# Substitutions in a minibinder against a bacterial sigma-54 factor interaction domain-containing protein

The target is a bacterial sigma-54 factor interaction domain-containing protein.

Target sequence: MLKLVERVARSNAAVLTTGESGTGKELIARAIHHYSMRCSRAWVDLKCAMPPELLLESELFGYEKGALRGAAATKPGLLELSNTGSVFLDEIGELPPRMQVKLLSLDGEPYYRLGGTRKISVDSRVIAATNADLEKALKEGSFRRDLYHSVAQVEIKVPPLRERTADIAPLQMSAR

Starting binder sequence: MSFSEFLARYAGGMREVLYRIQKALGKPIPPEDVTEQEFVDAMREYFFGVTDPKFIEAYKQVYRAFMKAVKEEQQ

Co-folded model of the target and the binder:
């Protein structure tokens, strides 16, 4: 496991980690960033299962001053803050359909802050995690195939802790 | 859903919100001690003062999910 993580980390490929809840997918994602050429750059993480879609959207893409009632200042989105670094999208299978469309910007396509007119492009390494069966979701159409290809250029399947305890311990120590 | 599971599910942006609530209160938060108004006020600060009614309702929805997780853990 650790040798695979080190090898994958040296590229800029988007990585999808899959496996059961509590198997250390976040630790593996942090280890990928740690061993990457971006290790000294920003690490930005987000749980995609955040309940209100409105908050998820505003977190990811930010908003311009005055775009929302009471918005006294422009708030940069998490994608913008992750520029030249890494963005970790946890539970990516939980994304609402509209957000899946907007996250196609992970391919480097420009996007706008909410209420903005200036195009923003980011160069962020994408690391994602899910415990969902994305093959089933793709077949049923509940997860977009174009988004899948954007985030799953490399897949790492994390075995349950009952099968791989030795690998988990070293990764926990190295993920600092 | 237990409280630990709730935190794990929302750790990204929610971790920052919980940290700001804790800092504003001046001590570690037991989950049951956070009022809706305290939570809403912390969310508003995190979102740079946004008072849009849809955002206020969204903050309350997060609070209710948070408190539901707390009650389930107590059982």
């Amino acid at each position: 496991m650790l040798k695979l993580v080190e090898r994958v980390a040296r590229s800029n490929a988007a990585v999808l980690t899959t496996g059961e809840s509590g198997t250390g997918k976040e630790l593996i994602a942090r280890a990928i960033h740690h061993y990457s050429m971006r290790c000294s750059r920003a690490w930005v993480d987000l749980k995609c299962a955040m309940p209100p879609e409105l908050l998820l959207e505003s977190e990811l893409f930010g908003y311009e001053k005055g775009a929302l009632r009471g918005a006294a200042a422009t708030k940069p989105g998490l994608l913008e803050l992750s520029n030249t670094g890494s963005v970790f999208l946890d539970e990516i299978g939980e994304l609402p359909p509209r957000m899946q469309v907007k996250l196609l910007s992970l391919d480097g396509e420009p996007y706008y802050r909410l209420g903005g007119t200036r195009k923003i492009s980011v160069d962020s390494r994408v690391i994602a995690a899910t415990n969902a069966d994305l093959e089933k979701a793709l077949k049923e159409g509940s997860f977009r195939r174009d988004l899948y290809h954007s985030v799953a250029q490399v897949e790492i399947k994390v075995p349950p802790l009952r099968e791989r305890t030795a690998d988990i311990a070293p990764l926990q120590m190295s993920a600092r | 859903m237990s409280f630990s599971e709730f935190l794990a599910r929302y750790a990204g942006g929610m971790r920052e919100v919980l940290y700001r609530i804790q800092k504003a209160l001046g001590k570690p938060i037991p989950p049951e001690d956070v009022t809706e108004q305290e939570f809403v006020d912390a969310m508003r600060e995190y979102f740079f003062g946004v008072t849009d009614p849809k955002f206020i309702e969204a903050y309350k929805q997060v609070y209710r999910a948070f408190m539901k997780a707390v009650k389930e853990e107590q059982q």

All structures and binding outcomes here are computed predictions, not experimental measurements.

## Tyrosine 10 to tryptophan, valine 62 to tyrosine

In the starting binder, loop residue Tyr10 rests against target Met50 and Pro51, and Val62, in helix 4, against target Pro52. With both substitutions the modelled interface improves, and this variant becomes the baseline. Trp10 keeps only Met50, but Tyr62 spans target Met50, Pro51, Pro52 and Leu55. Its ring probably covers this nonpolar patch better than valine, although neither substitution is tested alone.

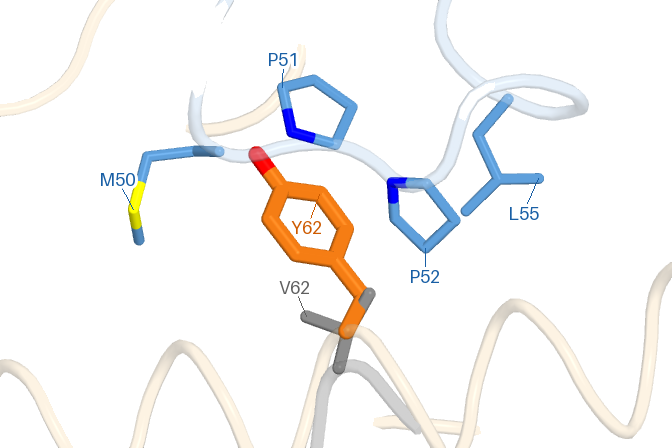
Valine 62 to tyrosine (old side chain gray, new orange), with target Met50, Pro51, Pro52 and Leu55 in blue. The close-ups each come from a single predicted structure, whose polar contacts are dashed; a bond that most other predictions lack is treated as absent in the text.

## Alanine 11 to methionine, phenylalanine 47 to aspartate, phenylalanine 48 to asparagine

Binder Ala11 touches target Asp45 and Leu46. Phe47, ending helix 3, meets target Leu55, Ser58, Glu59, Tyr63 and Lys75, while Phe48 lies along target Ala72 to Lys75. The variant scores far above the baseline and replaces it.

Met11 additionally reaches target Glu26, Lys47, Phe88 and Asp90. Asp47 forms a salt bridge with target Lys75, both Asp47 and Asn48 hydrogen-bond to target Tyr63, and Asn48 bonds to the target backbone. The gain plausibly combines methionine's flexible reach with polar partners for a polar surface.

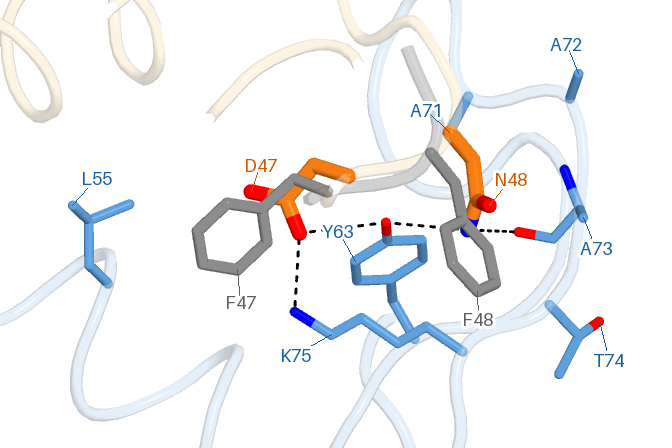
Phenylalanine 47 to aspartate and phenylalanine 48 to asparagine, near target Tyr63, Ala73 and Lys75.

## Arginine 9 to glutamine, tyrosine 46 to threonine, aspartate 47 to tyrosine

Binder Arg9 grazes target Lys47, Tyr46 hydrogen-bonds to target Glu59 and Lys75, and Asp47 pairs with that same Lys75. The predicted effect is strongly negative. No reliable pose emerges, possibly because Lys75 loses both partners.

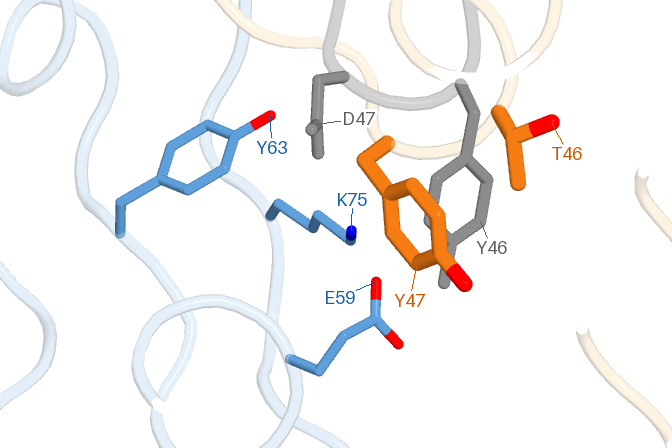
Tyrosine 46 to threonine and aspartate 47 to tyrosine, overlaid on the earlier pose near target Glu59, Tyr63 and Lys75.

## Leucine 25 to histidine, proline 53 to tryptophan

Binder Leu25, in helix 2, has no stable target contact, while Pro53, opening helix 4, touches target Arg69. This variant comes out ahead in the prediction and is carried forward. Neither new residue steadily engages the target, so the contacts leave the gain unexplained.

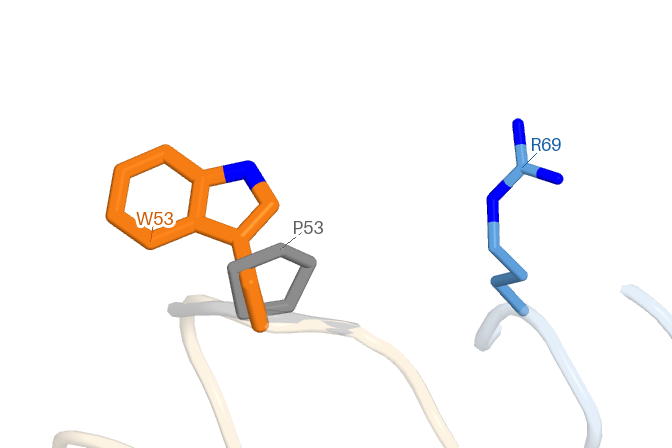
Proline 53 to tryptophan, beside target Arg69.

## Alanine 58 to phenylalanine, tyrosine 62 to leucine, phenylalanine 66 to arginine

Along binder helix 4, Ala58 meets target Pro52 and Leu55, Tyr62 covers the nonpolar patch, and Phe66 brushes target Met50. The calculation heavily disfavors the variant and cannot place it confidently. Crowding at position 58 and reduced coverage at 62 are possible causes.

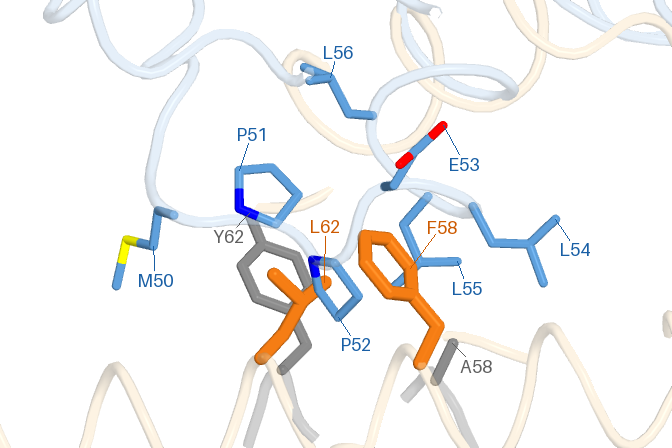
Alanine 58 to phenylalanine and tyrosine 62 to leucine, overlaid on the earlier pose near target Pro52 and Leu55.

## Tyrosine 46 to asparagine, tyrosine 62 to isoleucine

Binder Tyr46 lies against target Glu59 and Lys75, and Tyr62 against the nonpolar patch. The modelled interface deteriorates sharply. Asn46 makes only a backbone hydrogen bond to Lys75, Ile62 misses target Met50 and Pro51, and binder Met11 loses part of its packing. The smaller side chains apparently lack the rings' reach.

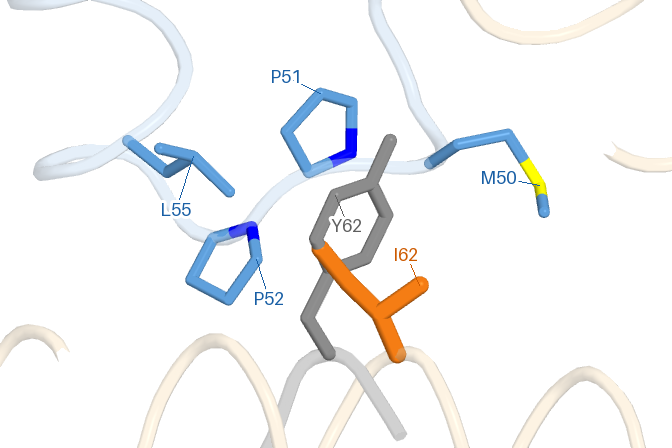
Tyrosine 62 to isoleucine, with target Met50, Pro51, Pro52 and Leu55.

## Methionine 11 to glycine, phenylalanine 55 to aspartate

Binder Met11 occupies the site around target Leu46 and Phe88, while Phe55, in helix 4, contacts target Leu54, Leu55, Ser58 and Leu68. The variant falls far behind in the prediction, with no dependable pose. Glycine presumably vacates the first site, and aspartate would put a charge among leucines.

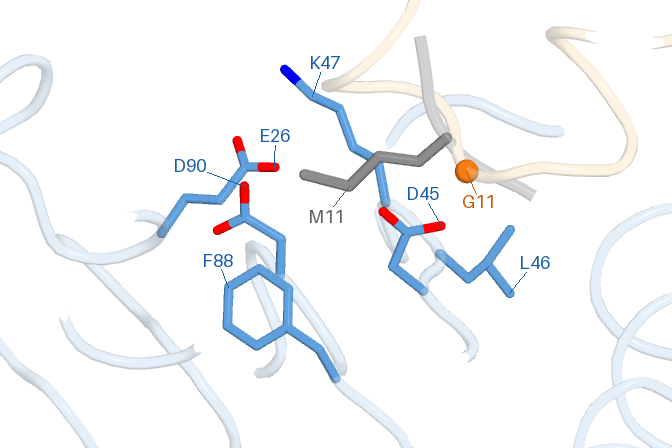
Methionine 11 to glycine, overlaid on the earlier pose near target Leu46 and Phe88.

## Glutamine 61 to arginine, tyrosine 62 to phenylalanine

Binder Gln61 skims target Pro52, part of the patch under Tyr62. The predicted effect is negative. Both replacements keep the same contacts, leaving it unclear whether the missing hydroxyl or the added charge matters.

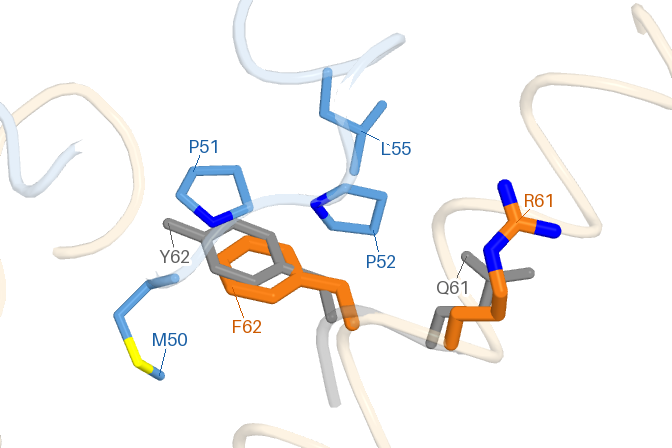
Glutamine 61 to arginine and tyrosine 62 to phenylalanine, near target Met50 and Pro52.

## Methionine 11 to phenylalanine, arginine 15 to glutamate, phenylalanine 55 to tyrosine

Binder Arg15, in helix 2, forms a salt bridge with target Asp45 close to target Arg30. Met11 reaches target Phe88, and Phe55 sits among the target's leucines. The variant scores far below the baseline, and its placement is uncertain. Glutamate may repel Asp45, and the bulkier replacements may fit poorly.

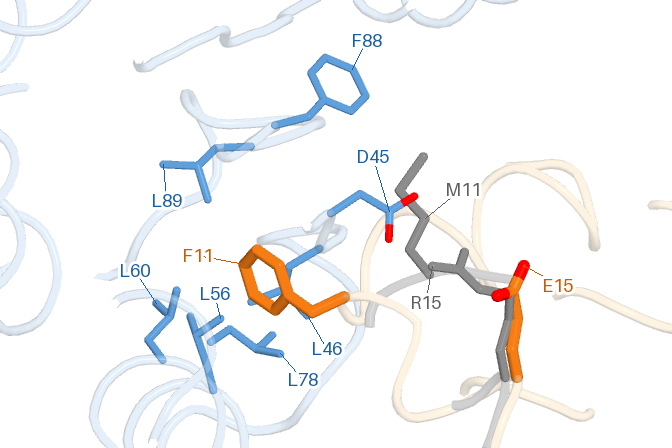
Methionine 11 to phenylalanine and arginine 15 to glutamate, overlaid on the earlier pose near target Asp45 and Phe88.

## Glycine 12 to lysine, alanine 65 to tyrosine

The binder's loop backbone at Gly12 hydrogen-bonds to target Asp45, whereas Ala65 scarcely reaches target Met50. The calculation strongly disfavors this pair and yields no trustworthy pose. So close a backbone approach may leave no room for lysine.

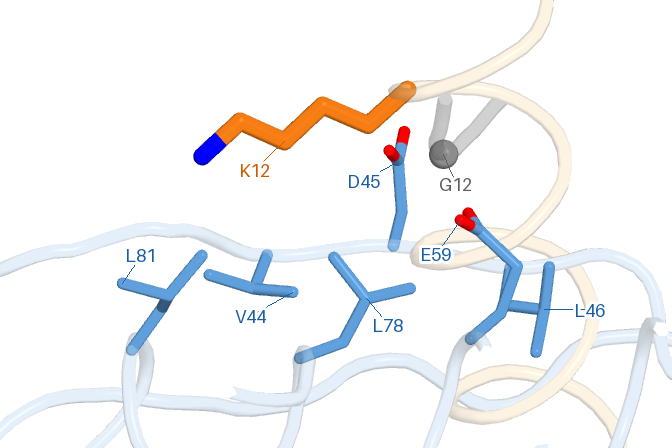
Glycine 12 to lysine, overlaid on the earlier pose near target Asp45 and Leu46.

## Methionine 11 to alanine, tyrosine 59 to leucine, tyrosine 62 to glutamate

Binder Met11 extends to target Phe88, Tyr59 touches target Leu55, and Tyr62 spans the nonpolar patch. The modelled interface deteriorates greatly. Leu59 keeps its contact, but Ala11 retains only target Asp45 and Leu46, and Glu62 loses target Pro51. Reduced packing and a charge on a nonpolar surface probably both contribute.

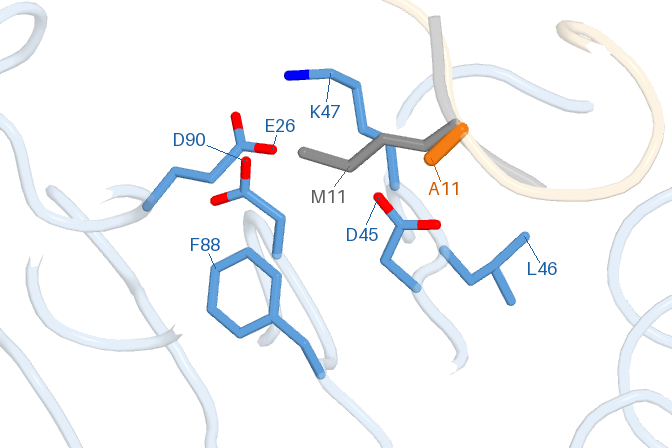
Methionine 11 to alanine, with target Asp45, Leu46 and Phe88.

## Aspartate 47 to threonine, phenylalanine 55 to leucine

Binder Asp47 engages target Tyr63 and Lys75, and Phe55 the target's leucine cluster. The predicted effect is large and negative. Thr47 keeps only the backbone bond to Tyr63, and the new leucine misses target Ser58 and Leu68. Losing both the salt bridge and the ring's breadth is the likely cost.

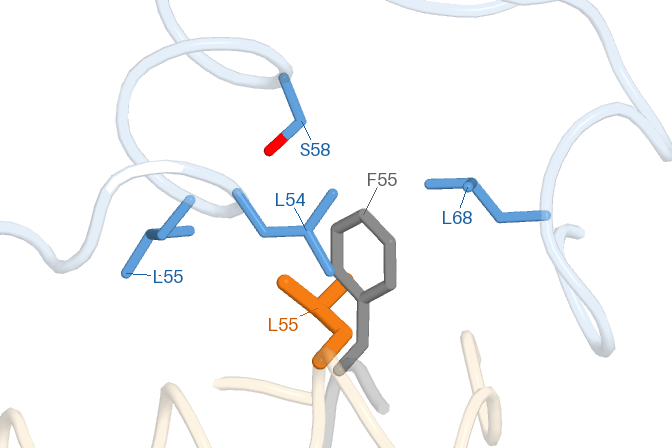
Phenylalanine 55 to leucine, with target Leu54, Leu55, Ser58 and Leu68.

## Asparagine 48 to glycine, threonine 51 to aspartate

In the binder loop after helix 3, Asn48 hydrogen-bonds to target Tyr63, Ala72 and Ala73, and Thr51 to the backbone of target Arg69. This variant comes out behind in the prediction. Asp51 still bonds to the target backbone, but Gly48 makes only glancing contact, suggesting that asparagine's bonds are missed.

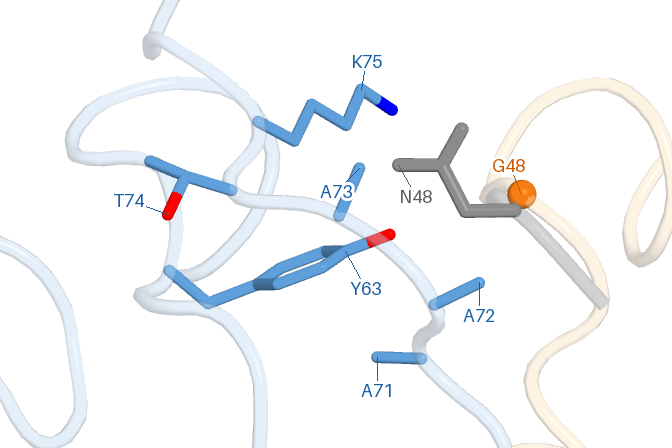
Asparagine 48 to glycine, with target Tyr63, Ala72 and Ala73.

## Aspartate 47 to tyrosine, tyrosine 62 to glutamate

Binder Asp47 pairs with target Lys75, and Tyr62 covers the patch around target Pro51. Scoring far below the baseline, the variant has no reliable pose. It probably suffers from removing a charge that has a partner while adding one against nonpolar residues.

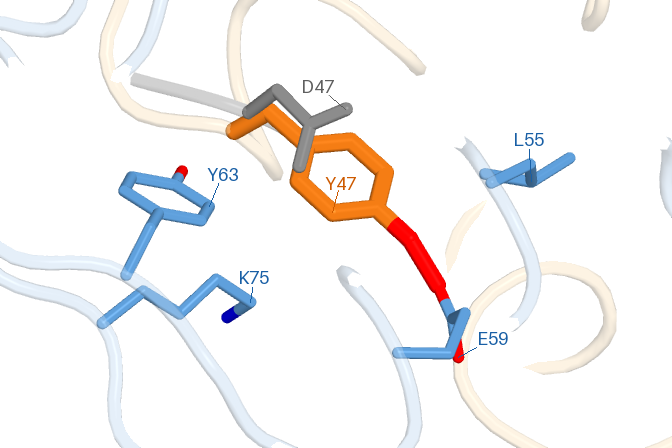
Aspartate 47 to tyrosine, with target Glu59, Tyr63 and Lys75.

## Methionine 11 to phenylalanine, glycine 49 to arginine

Binder Met11 contacts the site that includes target Glu26 and Phe88, while loop residue Gly49 brushes target Gly70. The variant is disfavored by the calculation. Phe11 keeps all of methionine's partners except Glu26, and Arg49 gains none. A rigid ring may fit less well than a flexible chain, though arginine could also strain the loop.

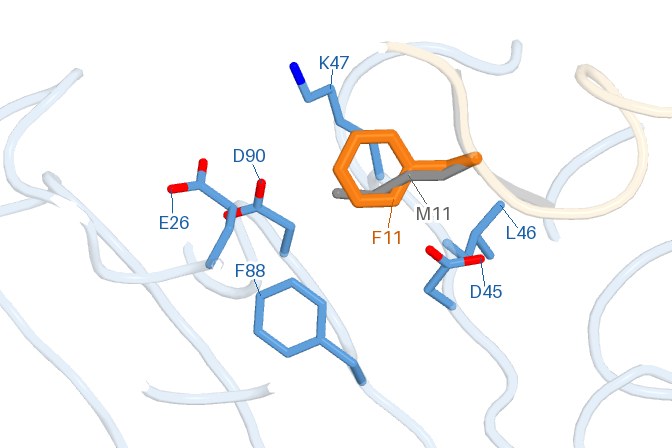
Methionine 11 to phenylalanine, with target Glu26, Leu46 and Phe88.

## Phenylalanine 55 to valine, alanine 58 to lysine

Binder Phe55 lies on the target's leucine cluster, and Ala58 against target Pro52 and Leu55. The modelled interface deteriorates severely, leaving the pose uncertain. Valine is probably too short for its site, and lysine too long and charged.

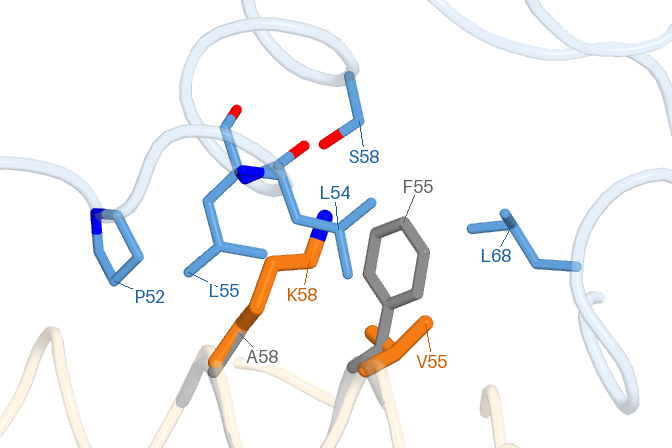
Phenylalanine 55 to valine and alanine 58 to lysine, overlaid on the earlier pose near target Pro52, Leu55 and Leu68.

## Glycine 13 to serine, glutamine 61 to leucine, tyrosine 62 to phenylalanine

Binder Gly13, opening helix 2, bonds through its backbone to target Glu59. Gln61 grazes the nonpolar patch that Tyr62 covers. The variant lands far behind in the prediction and cannot be placed reliably. Because the earlier Phe62 variant loses less, serine or leucine probably adds to the penalty, perhaps through crowding at position 13.

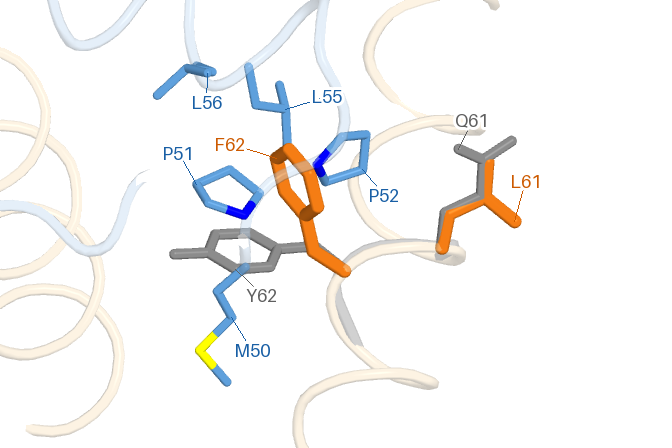
Glutamine 61 to leucine and tyrosine 62 to phenylalanine, overlaid on the earlier pose near target Met50 and Pro52.

## Aspartate 47 to methionine, valine 50 to phenylalanine

Binder Asp47 bonds to target Tyr63 and Lys75, and loop residue Val50 touches target Leu68. The predicted effect is strongly negative. Phe50 adds target Tyr63, Gly70 and Ala71, but the salt bridge disappears, as do backbone bonds to target Arg69 and Ala72. Extra packing apparently cannot replace these polar links.

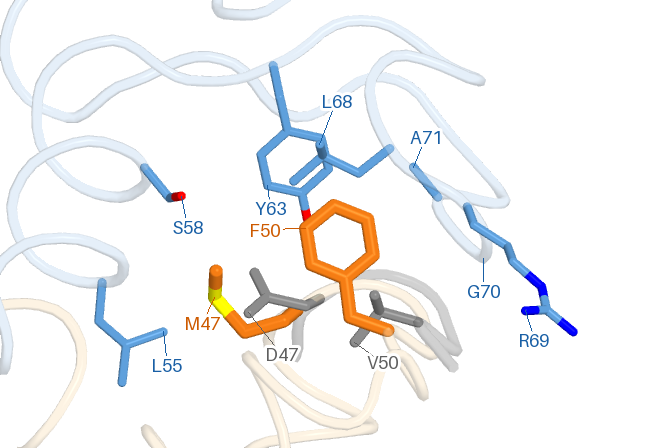
Aspartate 47 to methionine and valine 50 to phenylalanine, near target Tyr63 and Leu68.

## The resulting design and the target's preferences

The best design combines Trp10, Met11, His25, Asp47, Asn48, Trp53 and Tyr62. It scores far above the starting binder, with a confidently predicted interface.

Final sequence: MSFSEFLARWMGGMREVLYRIQKAHGKPIPPEDVTEQEFVDAMREYDNGVTDWKFIEAYKQYYRAFMKAVKEEQQ

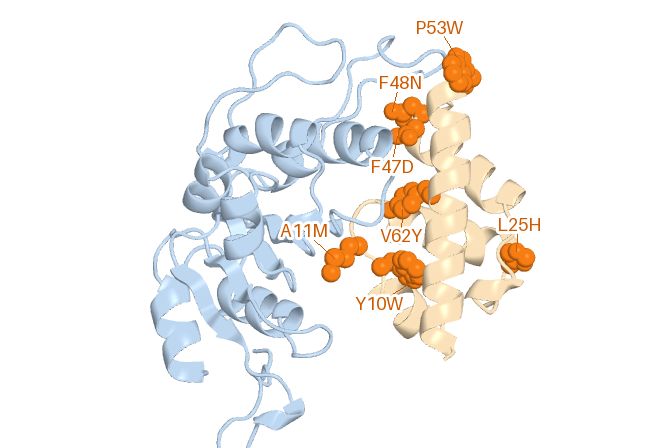
The final complex, with the target pale blue, the binder pale orange and substituted side chains as orange spheres.

The predictions favor three contact regions, although grouped substitutions make individual roles inferential. In the first, a long, flexible Met11 reaches target Leu46 and Phe88, Gly12 and Gly13 bring the binder backbone close, and Arg15 pairs with target Asp45. The second is polar: binder Tyr46, an acidic Asp47 and Asn48 engage target Glu59, Tyr63 and Lys75, while the following loop bonds to the backbone of target Arg69. The third is nonpolar, with aromatic Phe55 and Tyr62 flanking a small Ala58 over the target's leucines and prolines.

The calculation disfavors variants that shorten or stiffen binder residue 11, replace the glycines beside it, remove the charge at 47 or the amide at 48, shrink the rings at 46, 55 or 62, enlarge residue 58, or place charges against the nonpolar patch.